# Shaping a nanobody against a bacterial transcriptional regulator

The target was a bacterial transcriptional regulator, or possibly one domain of it: MDAVLIAKERTSLSEDAFYEIVVWQVPSPVPGSGHRFKYRLALVVRGECVLRYDNERGKGDHRHIGEREEPFAFTTLEALLTAFERDMERMLA

The starting binder was a 114-residue nanobody: QVQLVESGGGLVQAEGSLRLSCLVSGDYFFLKSPGWYRQAPGKQREFVARIPWVRMTQYADSVRGRFTISKDNSKKTLYLQMGSLQPEDTAVYYCRLGSGRVYWGQGTQVTVSS

This is the structural model for those sequences.
Amino acid sequence: MDAVLIAKERTSLSEDAFYEIVVWQVPSPVPGSGHRFKYRLALVVRGECVLRYDNERGKGDHRHIGEREEPFAFTTLEALLTAFERDMERMLA
Amino acid sequence: QVQLVESGGGLVQAEGSLRLSCLVSGDYFFLKSPGWYRQAPGKQREFVARIPWVRMTQYADSVRGRFTISKDNSKKTLYLQMGSLQPEDTAVYYCRLGSGRVYWGQGTQVTVSS
Repeated sequence: MDAVLIAKERTSLSEDAFYEIVVWQVPSPVPGSGHRFKYRLALVVRGECVLRYDNERGKGDHRHIGEREEPFAFTTLEALLTAFERDMERMLA
Repeated sequence: QVQLVESGGGLVQAEGSLRLSCLVSGDYFFLKSPGWYRQAPGKQREFVARIPWVRMTQYADSVRGRFTISKDNSKKTLYLQMGSLQPEDTAVYYCRLGSGRVYWGQGTQVTVSS
């Protein structure tokens, strides 16, 4: 079974802000995560990544909010995207 | 495999309302950047609305304030609520999914009489 691209999107929110989503379904569990979705979700404001959810670098599921980094408890892709959207709304308010 | 089926088009008087639906088959509907496009006779297909993320809607200037895009992830359905319709809104309306490969529906005709 090969890796399958599930989503790849970059969307401008304003002249100063955009978000980017990349999600793969992979044939083996992602190192540190124990599930088969490999992802990077990012909000960039004025050239700086101010919000990121990812599990690509062997640290397991985690998120970066500003300078704070913490583990994230993955359940479903829908829950992941809901959390990212909620954090984006908070960051852009 | 992804398939799209539009419905809800029809004939309506100016200032009227219609609600279009697009039923999506396939997985991960919420990740595929759903949207609506339209094509009037003699014109190229144009962007109407897109909801790449819940609450992160985008609209063409010509429909902003009059049309509302929404989706129901559990029903895998994309909606377009169209209000204050004008004859210039007459077109075939298509739903579109795109996140890599692009998928189009068959279209549903909307006709706005003066």

Every structure and outcome here was computed, not measured. Residues are numbered sequentially along each chain, without an antibody numbering scheme.

The site combined target strands, including the stretch from Leu5 to Leu13 and the ring of Tyr19, with a helical surface from Leu77 to Leu92 that mixed greasy side chains and glutamates. The binder's CDR1 lay near target Ile6 and Leu81, CDR2 around Glu85, and CDR3 beside Ala7 and Lys8.

## Step 1: Y28P, F30L, P52A and M56F

Under these substitutions, predicted affinity fell. No reliable pose emerged. The binder's Tyr28 and Phe30 had shared target Leu77, Met56 had rested on Leu13 and Met88, and Pro52 had only grazed the strands. Removing two aromatic rings may have hurt, but no single change could be blamed.

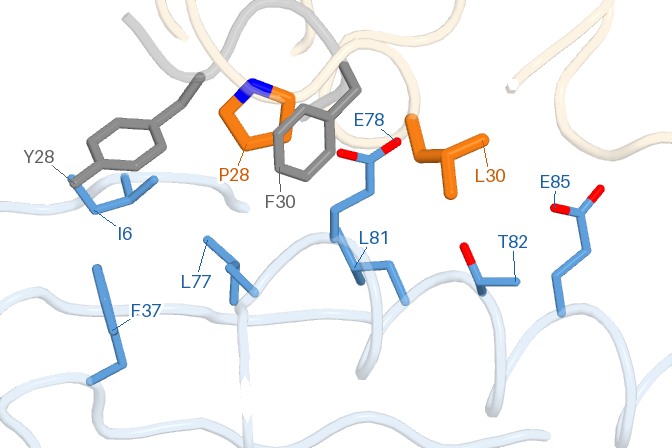
F30L and Y28P near target Ile6, Phe37, Leu77 and Leu81, with old side chains in gray, new ones in orange and target residues in blue. Dashes in these pictures mark polar contacts in a single prediction; some don't hold up in repeat predictions, and the text doesn't count them.

## Step 2: Y28V, F30G, L31S and R55T

The computed effect on binding was negative, and the binder's placement was uncertain. Three CDR1 side chains that had covered target Ile6, Leu77 and Leu81 shrank, while Arg55 gave up the charge that paired with target Glu89. Either loss could have contributed.

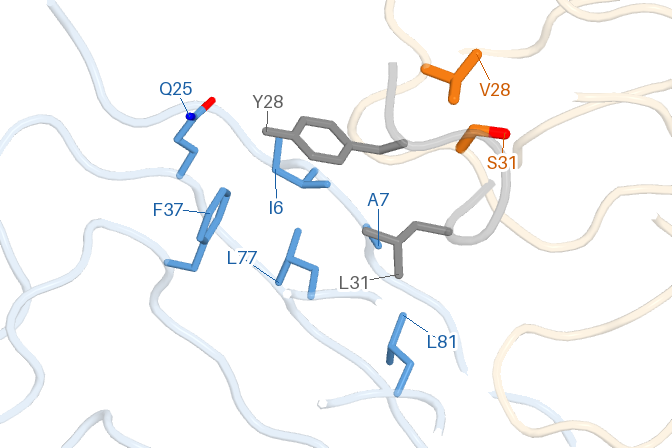
L31S and Y28V near target Ile6, Ala7, Leu77 and Leu81, with the variant laid onto the earlier pose.

## Step 3: P52L

P52L gave a far better predicted binder. Where proline had barely reached target Glu9, Thr11 and Tyr19, leucine packed against the Tyr19 ring. The binder's Arg50 also gained target Thr11, and Trp53 added Met88 and a backbone hydrogen bond to Glu85, although CDR1 lost some packing on Phe37 and Leu77.

Leucine's reach probably helped seat CDR2 between strands and helix. This became the best design so far.

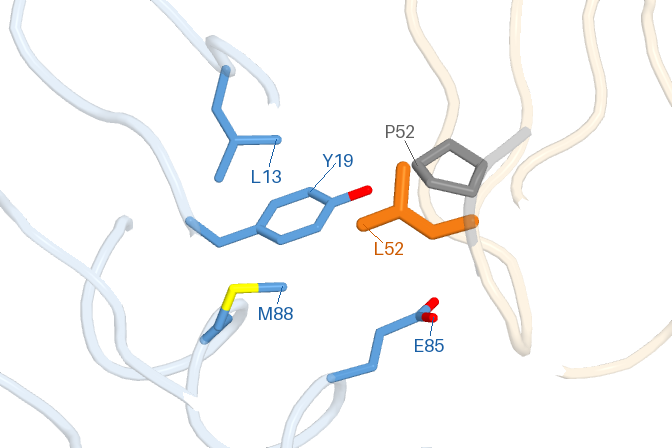
P52L near target Leu13, Tyr19, Glu85 and Met88, with the old binder laid onto the new pose.

## Step 4: F30D, S33A, L52I and G100S

This variant's modelled grip was much looser than that of the best design so far, with no dependable pose. Aspartate put a negative charge where the binder's Phe30 had met target Glu78 and Leu81, and alanine removed the hydroxyl that bonded to target Glu9 and Tyr19. Both looked costly, but their effects were inseparable from the other changes.

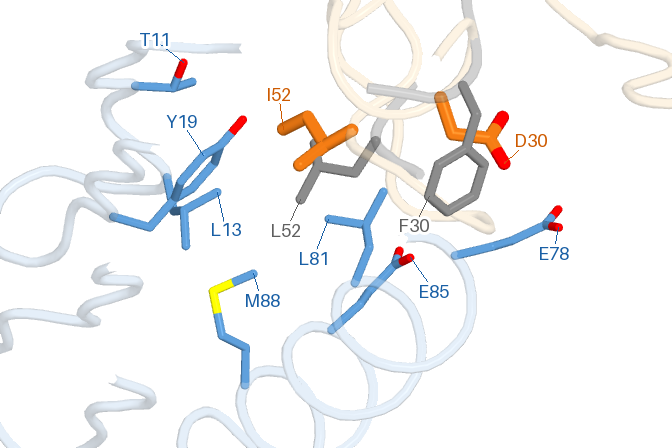
L52I and F30D near target Tyr19, Glu78, Leu81 and Glu85.

## Step 5: Y28S, S33H, L52P and G100E

Predicted affinity was greatly diminished versus the best design so far. The variant could not be placed confidently. Restoring proline undid the gain at binder position 52, a likely part of the explanation. The binder also lost the ring that lay on target Ile6 and swapped a small hydrogen-bonding serine for a bulkier histidine beside target Glu9.

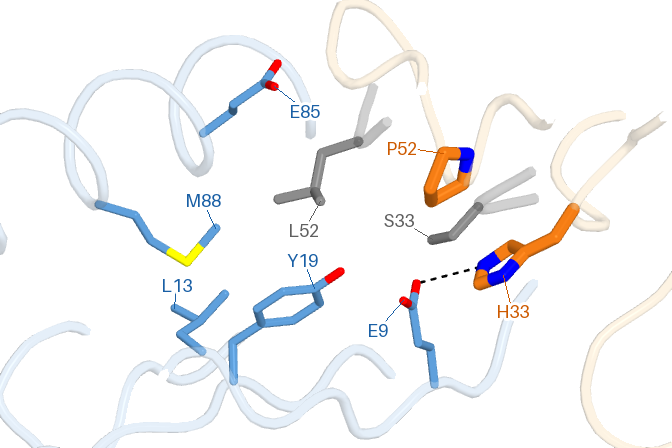
S33H and L52P near target Glu9, Leu13 and Tyr19.

## Step 6: S33T, G98N, S99N and G100I

With these substitutions, predicted affinity rose. The binder's Gly100 had offered only backbone hydrogen bonding to target Lys8; isoleucine kept that and added packing on Leu5, Ile6 and Ala7. Asn99 packed on target Ala7 and bonded to the Lys8 backbone, where serine had made only glancing contact.

The binder's Thr33 kept the bond to target Glu9 and packed against it, but lost the bond to Tyr19. Asn98 merely brushed the strand. Fuller coverage of that strand plausibly explained the gain, though no substitution was isolated. All four were carried forward with Leu52 in the new best design so far.

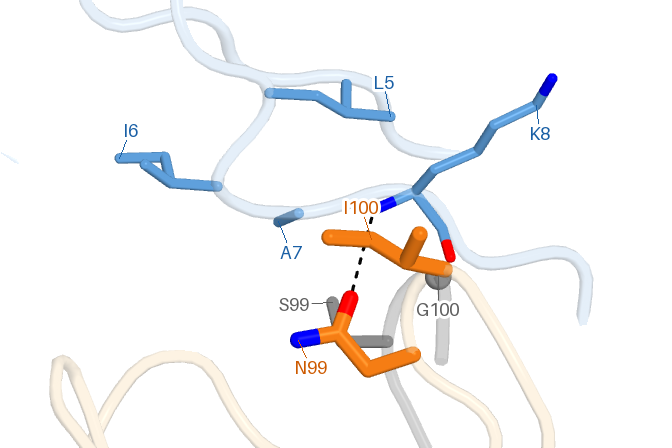
S99N and G100I along target Leu5, Ile6, Ala7 and Lys8.

## Step 7: V54N

V54N had a strongly negative effect on predicted binding. The binder's valine had packed on target Thr82 and Glu85, with a backbone hydrogen bond to the latter. Asparagine hardly engaged the target.

The binder's Thr33 lost its bond to target Glu9, and Arg50 and Leu52 lost their strand packing, while CDR1 picked up Ala7, Phe37 and Leu77. This suggested that the binder shifted without a nonpolar support against the helix.

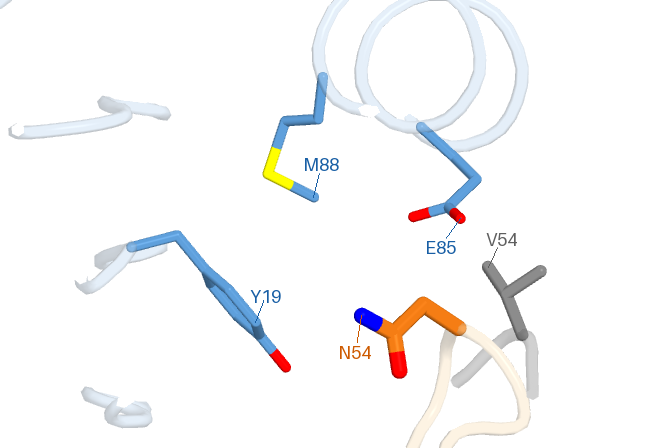
V54N near target Tyr19, Glu85 and Met88, with the old binder laid onto the new pose.

## Step 8: Y28I

Y28I made a much worse binder in the prediction. Tyrosine had packed on target Ile6 and hydrogen-bonded to Gln25, whereas isoleucine found no lasting contact. The binder's Trp53 also lost target Met88. Being hydrophobic was apparently not enough here, since isoleucine lacks both tyrosine's reach and its hydroxyl.

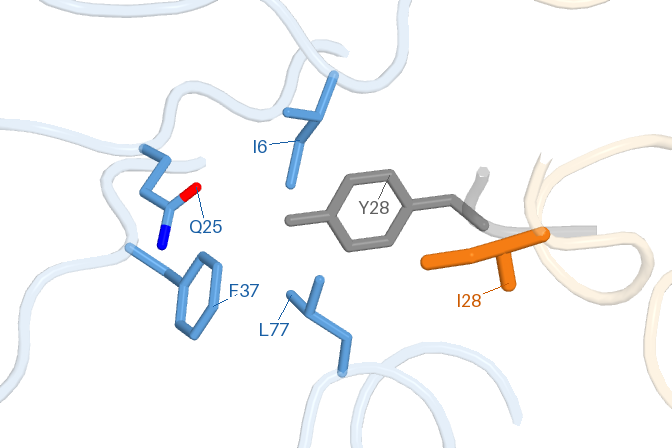
Y28I near target Ile6, Gln25, Phe37 and Leu77.

## Step 9: L52V

The L52V variant was expected to hold the target far more loosely. Valine still packed on target Tyr19 and added Glu85, and the binder's Asn73 gained a hydrogen bond to Glu78. However, binder Val54 lost its packing on target Glu85, and Gln58 its bond to the Ser12 backbone.

These exchanges did not clearly explain so large a drop. Leucine's longer shape may have positioned the loop better, which would mean that simply touching the ring was insufficient.

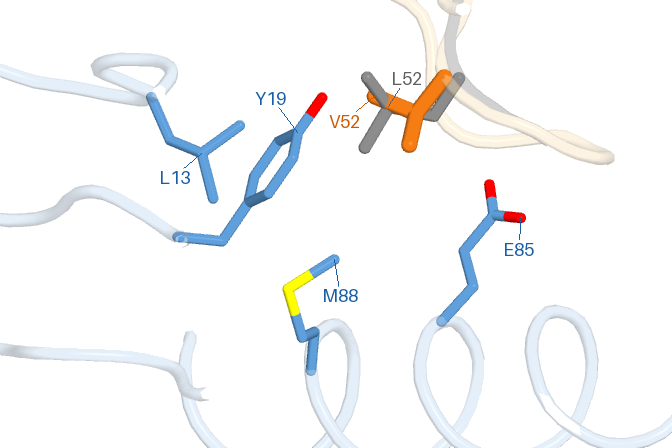
L52V near target Leu13, Tyr19, Glu85 and Met88.

## Step 10: V54S

V54S left computed affinity far below that of the best design so far. Serine only skimmed target Tyr19 and Glu85, giving up valine's hold on Thr82 and Glu85. The wider contact changes matched those of V54N. With two polar residues of different sizes behaving alike, valine's nonpolar bulk seemed to be what mattered.

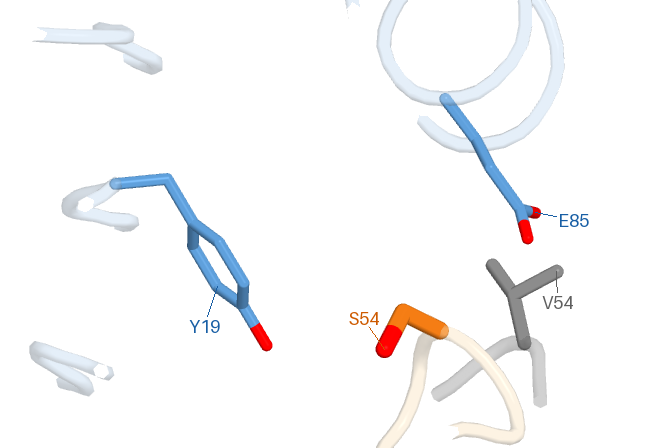
V54S near target Tyr19 and Glu85, with the old binder laid onto the new pose.

## Step 11: Y28N, L52F, V54P and M56L

Under this combination, modelled affinity dropped steeply. No trustworthy pose was found. Proline has no backbone NH to donate, so it probably could not reproduce the bond from binder Val54 to target Glu85. Met56, which had covered target Glu85, Met88 and Glu89, changed too, as did the residues facing Ile6 and Tyr19, leaving the cause unresolved.

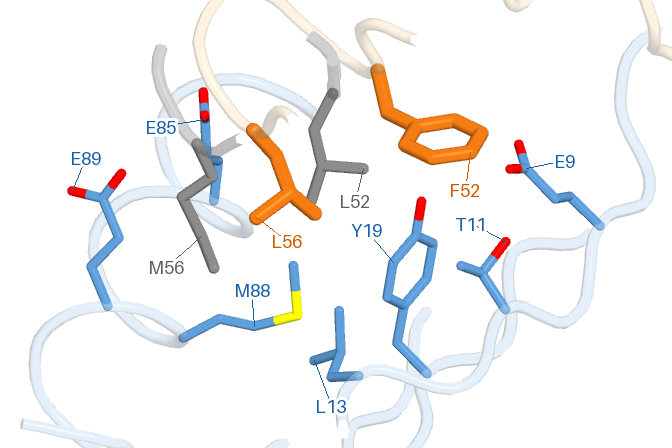
M56L and L52F near target Tyr19, Glu85, Met88 and Glu89.

## Step 12: L31Y, T33R, L52V and I100D

The predicted effect was heavily negative, with no convincing pose. L52V had already been damaging alone. In addition, aspartate put a charge where binder Ile100 had covered target Leu5, Ile6 and Ala7, and larger side chains replaced Leu31 and Thr33. Any attraction between the new arginine and target Glu9 did not rescue the set.

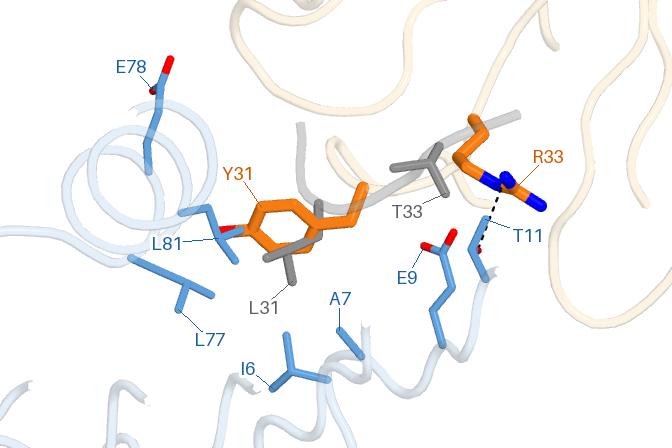
L31Y and T33R near target Ile6, Glu9 and Leu81.

## Step 13: Y28H, F30K, T33K and W53E

These substitutions produced a far weaker predicted binder. Its position on the target was unclear. The binder's Trp53 had bridged strands and helix, packing on target Tyr19, Ile21, Leu81, Phe84, Glu85 and Met88. Glutamate would suit that mostly greasy surface poorly and might repel Glu85, though the three CDR1 changes could also have contributed.

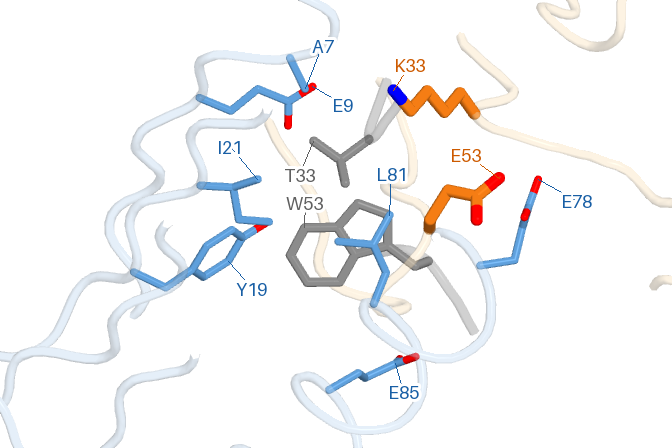
W53E and T33K near target Glu9, Tyr19, Ile21, Leu81 and Glu85.

## Step 14: M56K

With M56K, the computed grip was much looser. Methionine had packed on target Glu85, Met88 and Glu89 and bonded to Glu85 through its backbone. Lysine instead made a hydrogen bond to the target's Leu13 backbone, while binder Arg50 and Leu52 lost their strand packing. Despite the nearby glutamates, this position appeared to need nonpolar packing more than positive charge.

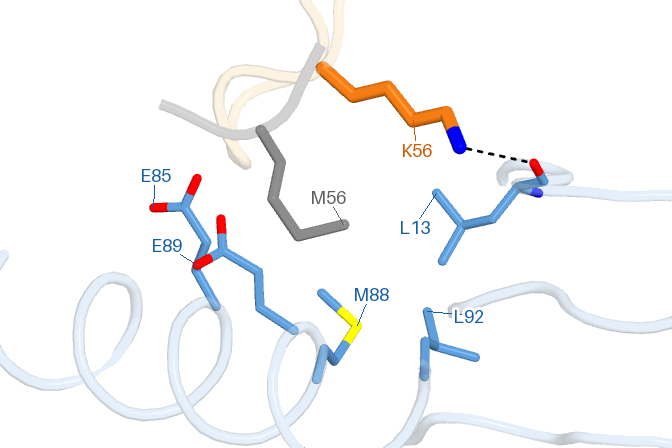
M56K near target Leu13, Glu85, Met88, Glu89 and Leu92.

## Step 15: R55T

R55T lowered predicted affinity relative to the best design so far. Threonine kept the backbone hydrogen bond to target Glu85 but could not form arginine's salt bridge with Glu89. The binder's Gln58 also lost its bond to target Ser12, and new CDR1 contacts with Leu77 and Tyr19 did not compensate. Here, positive charge seemed useful.

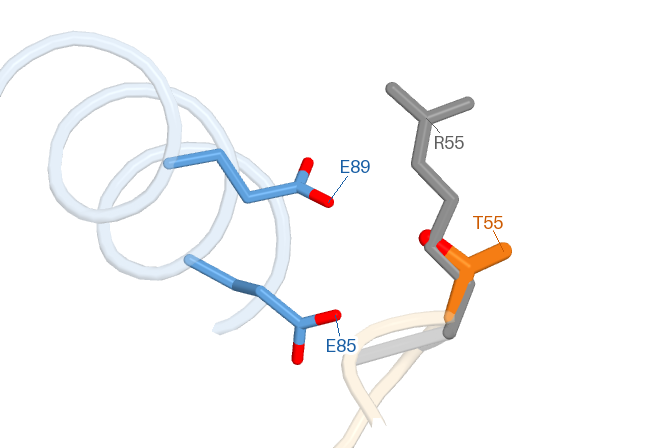
R55T near target Glu85 and Glu89.

## Step 16: L31E

Under L31E, expected affinity fell sharply. The variant had no well-defined pose. The binder's leucine had packed on target Ile6 and Leu81, and burying a carboxylate between those hydrocarbon side chains would likely be costly.

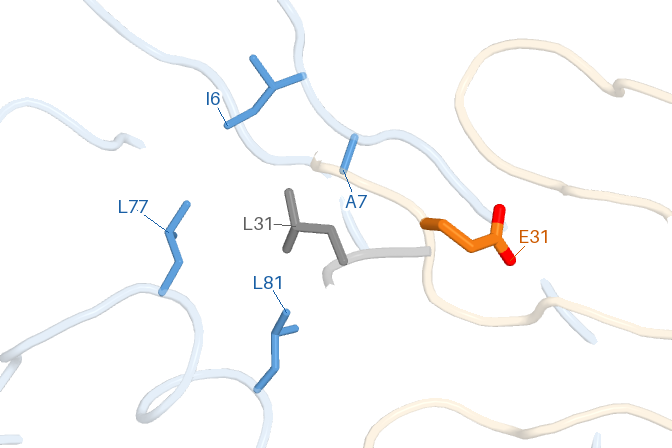
L31E near target Ile6, Ala7, Leu77 and Leu81, with the variant laid onto the earlier pose.

## What this target wants from a binder

The best design overall came from step 6 and carried S33T, P52L, G98N, S99N and G100I. It was predicted to bind far better than the start, with a confidently modelled interface.

Its sequence was: QVQLVESGGGLVQAEGSLRLSCLVSGDYFFLKTPGWYRQAPGKQREFVARILWVRMTQYADSVRGRFTISKDNSKKTLYLQMGSLQPEDTAVYYCRLNNIRVYWGQGTQVTVSS

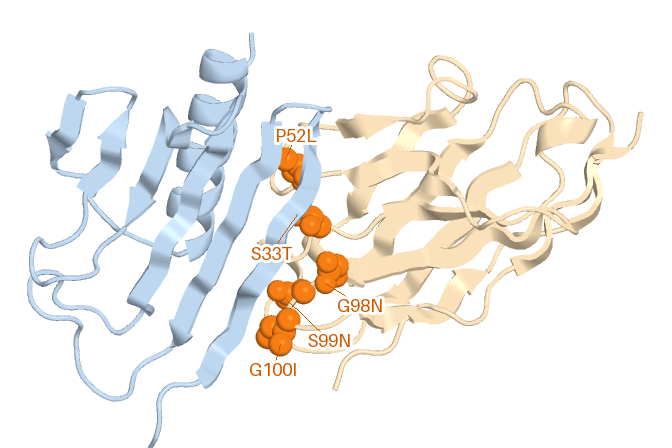
The final complex, with the target in pale blue, the binder in pale orange and side chains that differ from the start as orange spheres.

The predictions favor a largely nonpolar CDR2 bridging strands and helix: binder Leu52 on target Tyr19, Val54 on Thr82 and Glu85, and Met56 on Met88. Trp53 had the broadest packing, though it was never changed alone. Backbone hydrogen bonds from this loop met target Glu85, and positive charge was favored at binder position 55, opposite Glu89.

In CDR1, they favor tyrosine at position 28, reaching target Ile6 and Gln25, and leucine at 31, on Ile6 and Leu81. Support for binder Phe30 on the helix, Thr33 at target Glu9, and Asn99 and Ile100 along the Leu5 to Lys8 strand came from contacts and combined substitutions only.

They disfavor proline or valine at binder position 52, polar replacements at 54, lysine at 56, threonine at 55, isoleucine at 28 and glutamate at 31.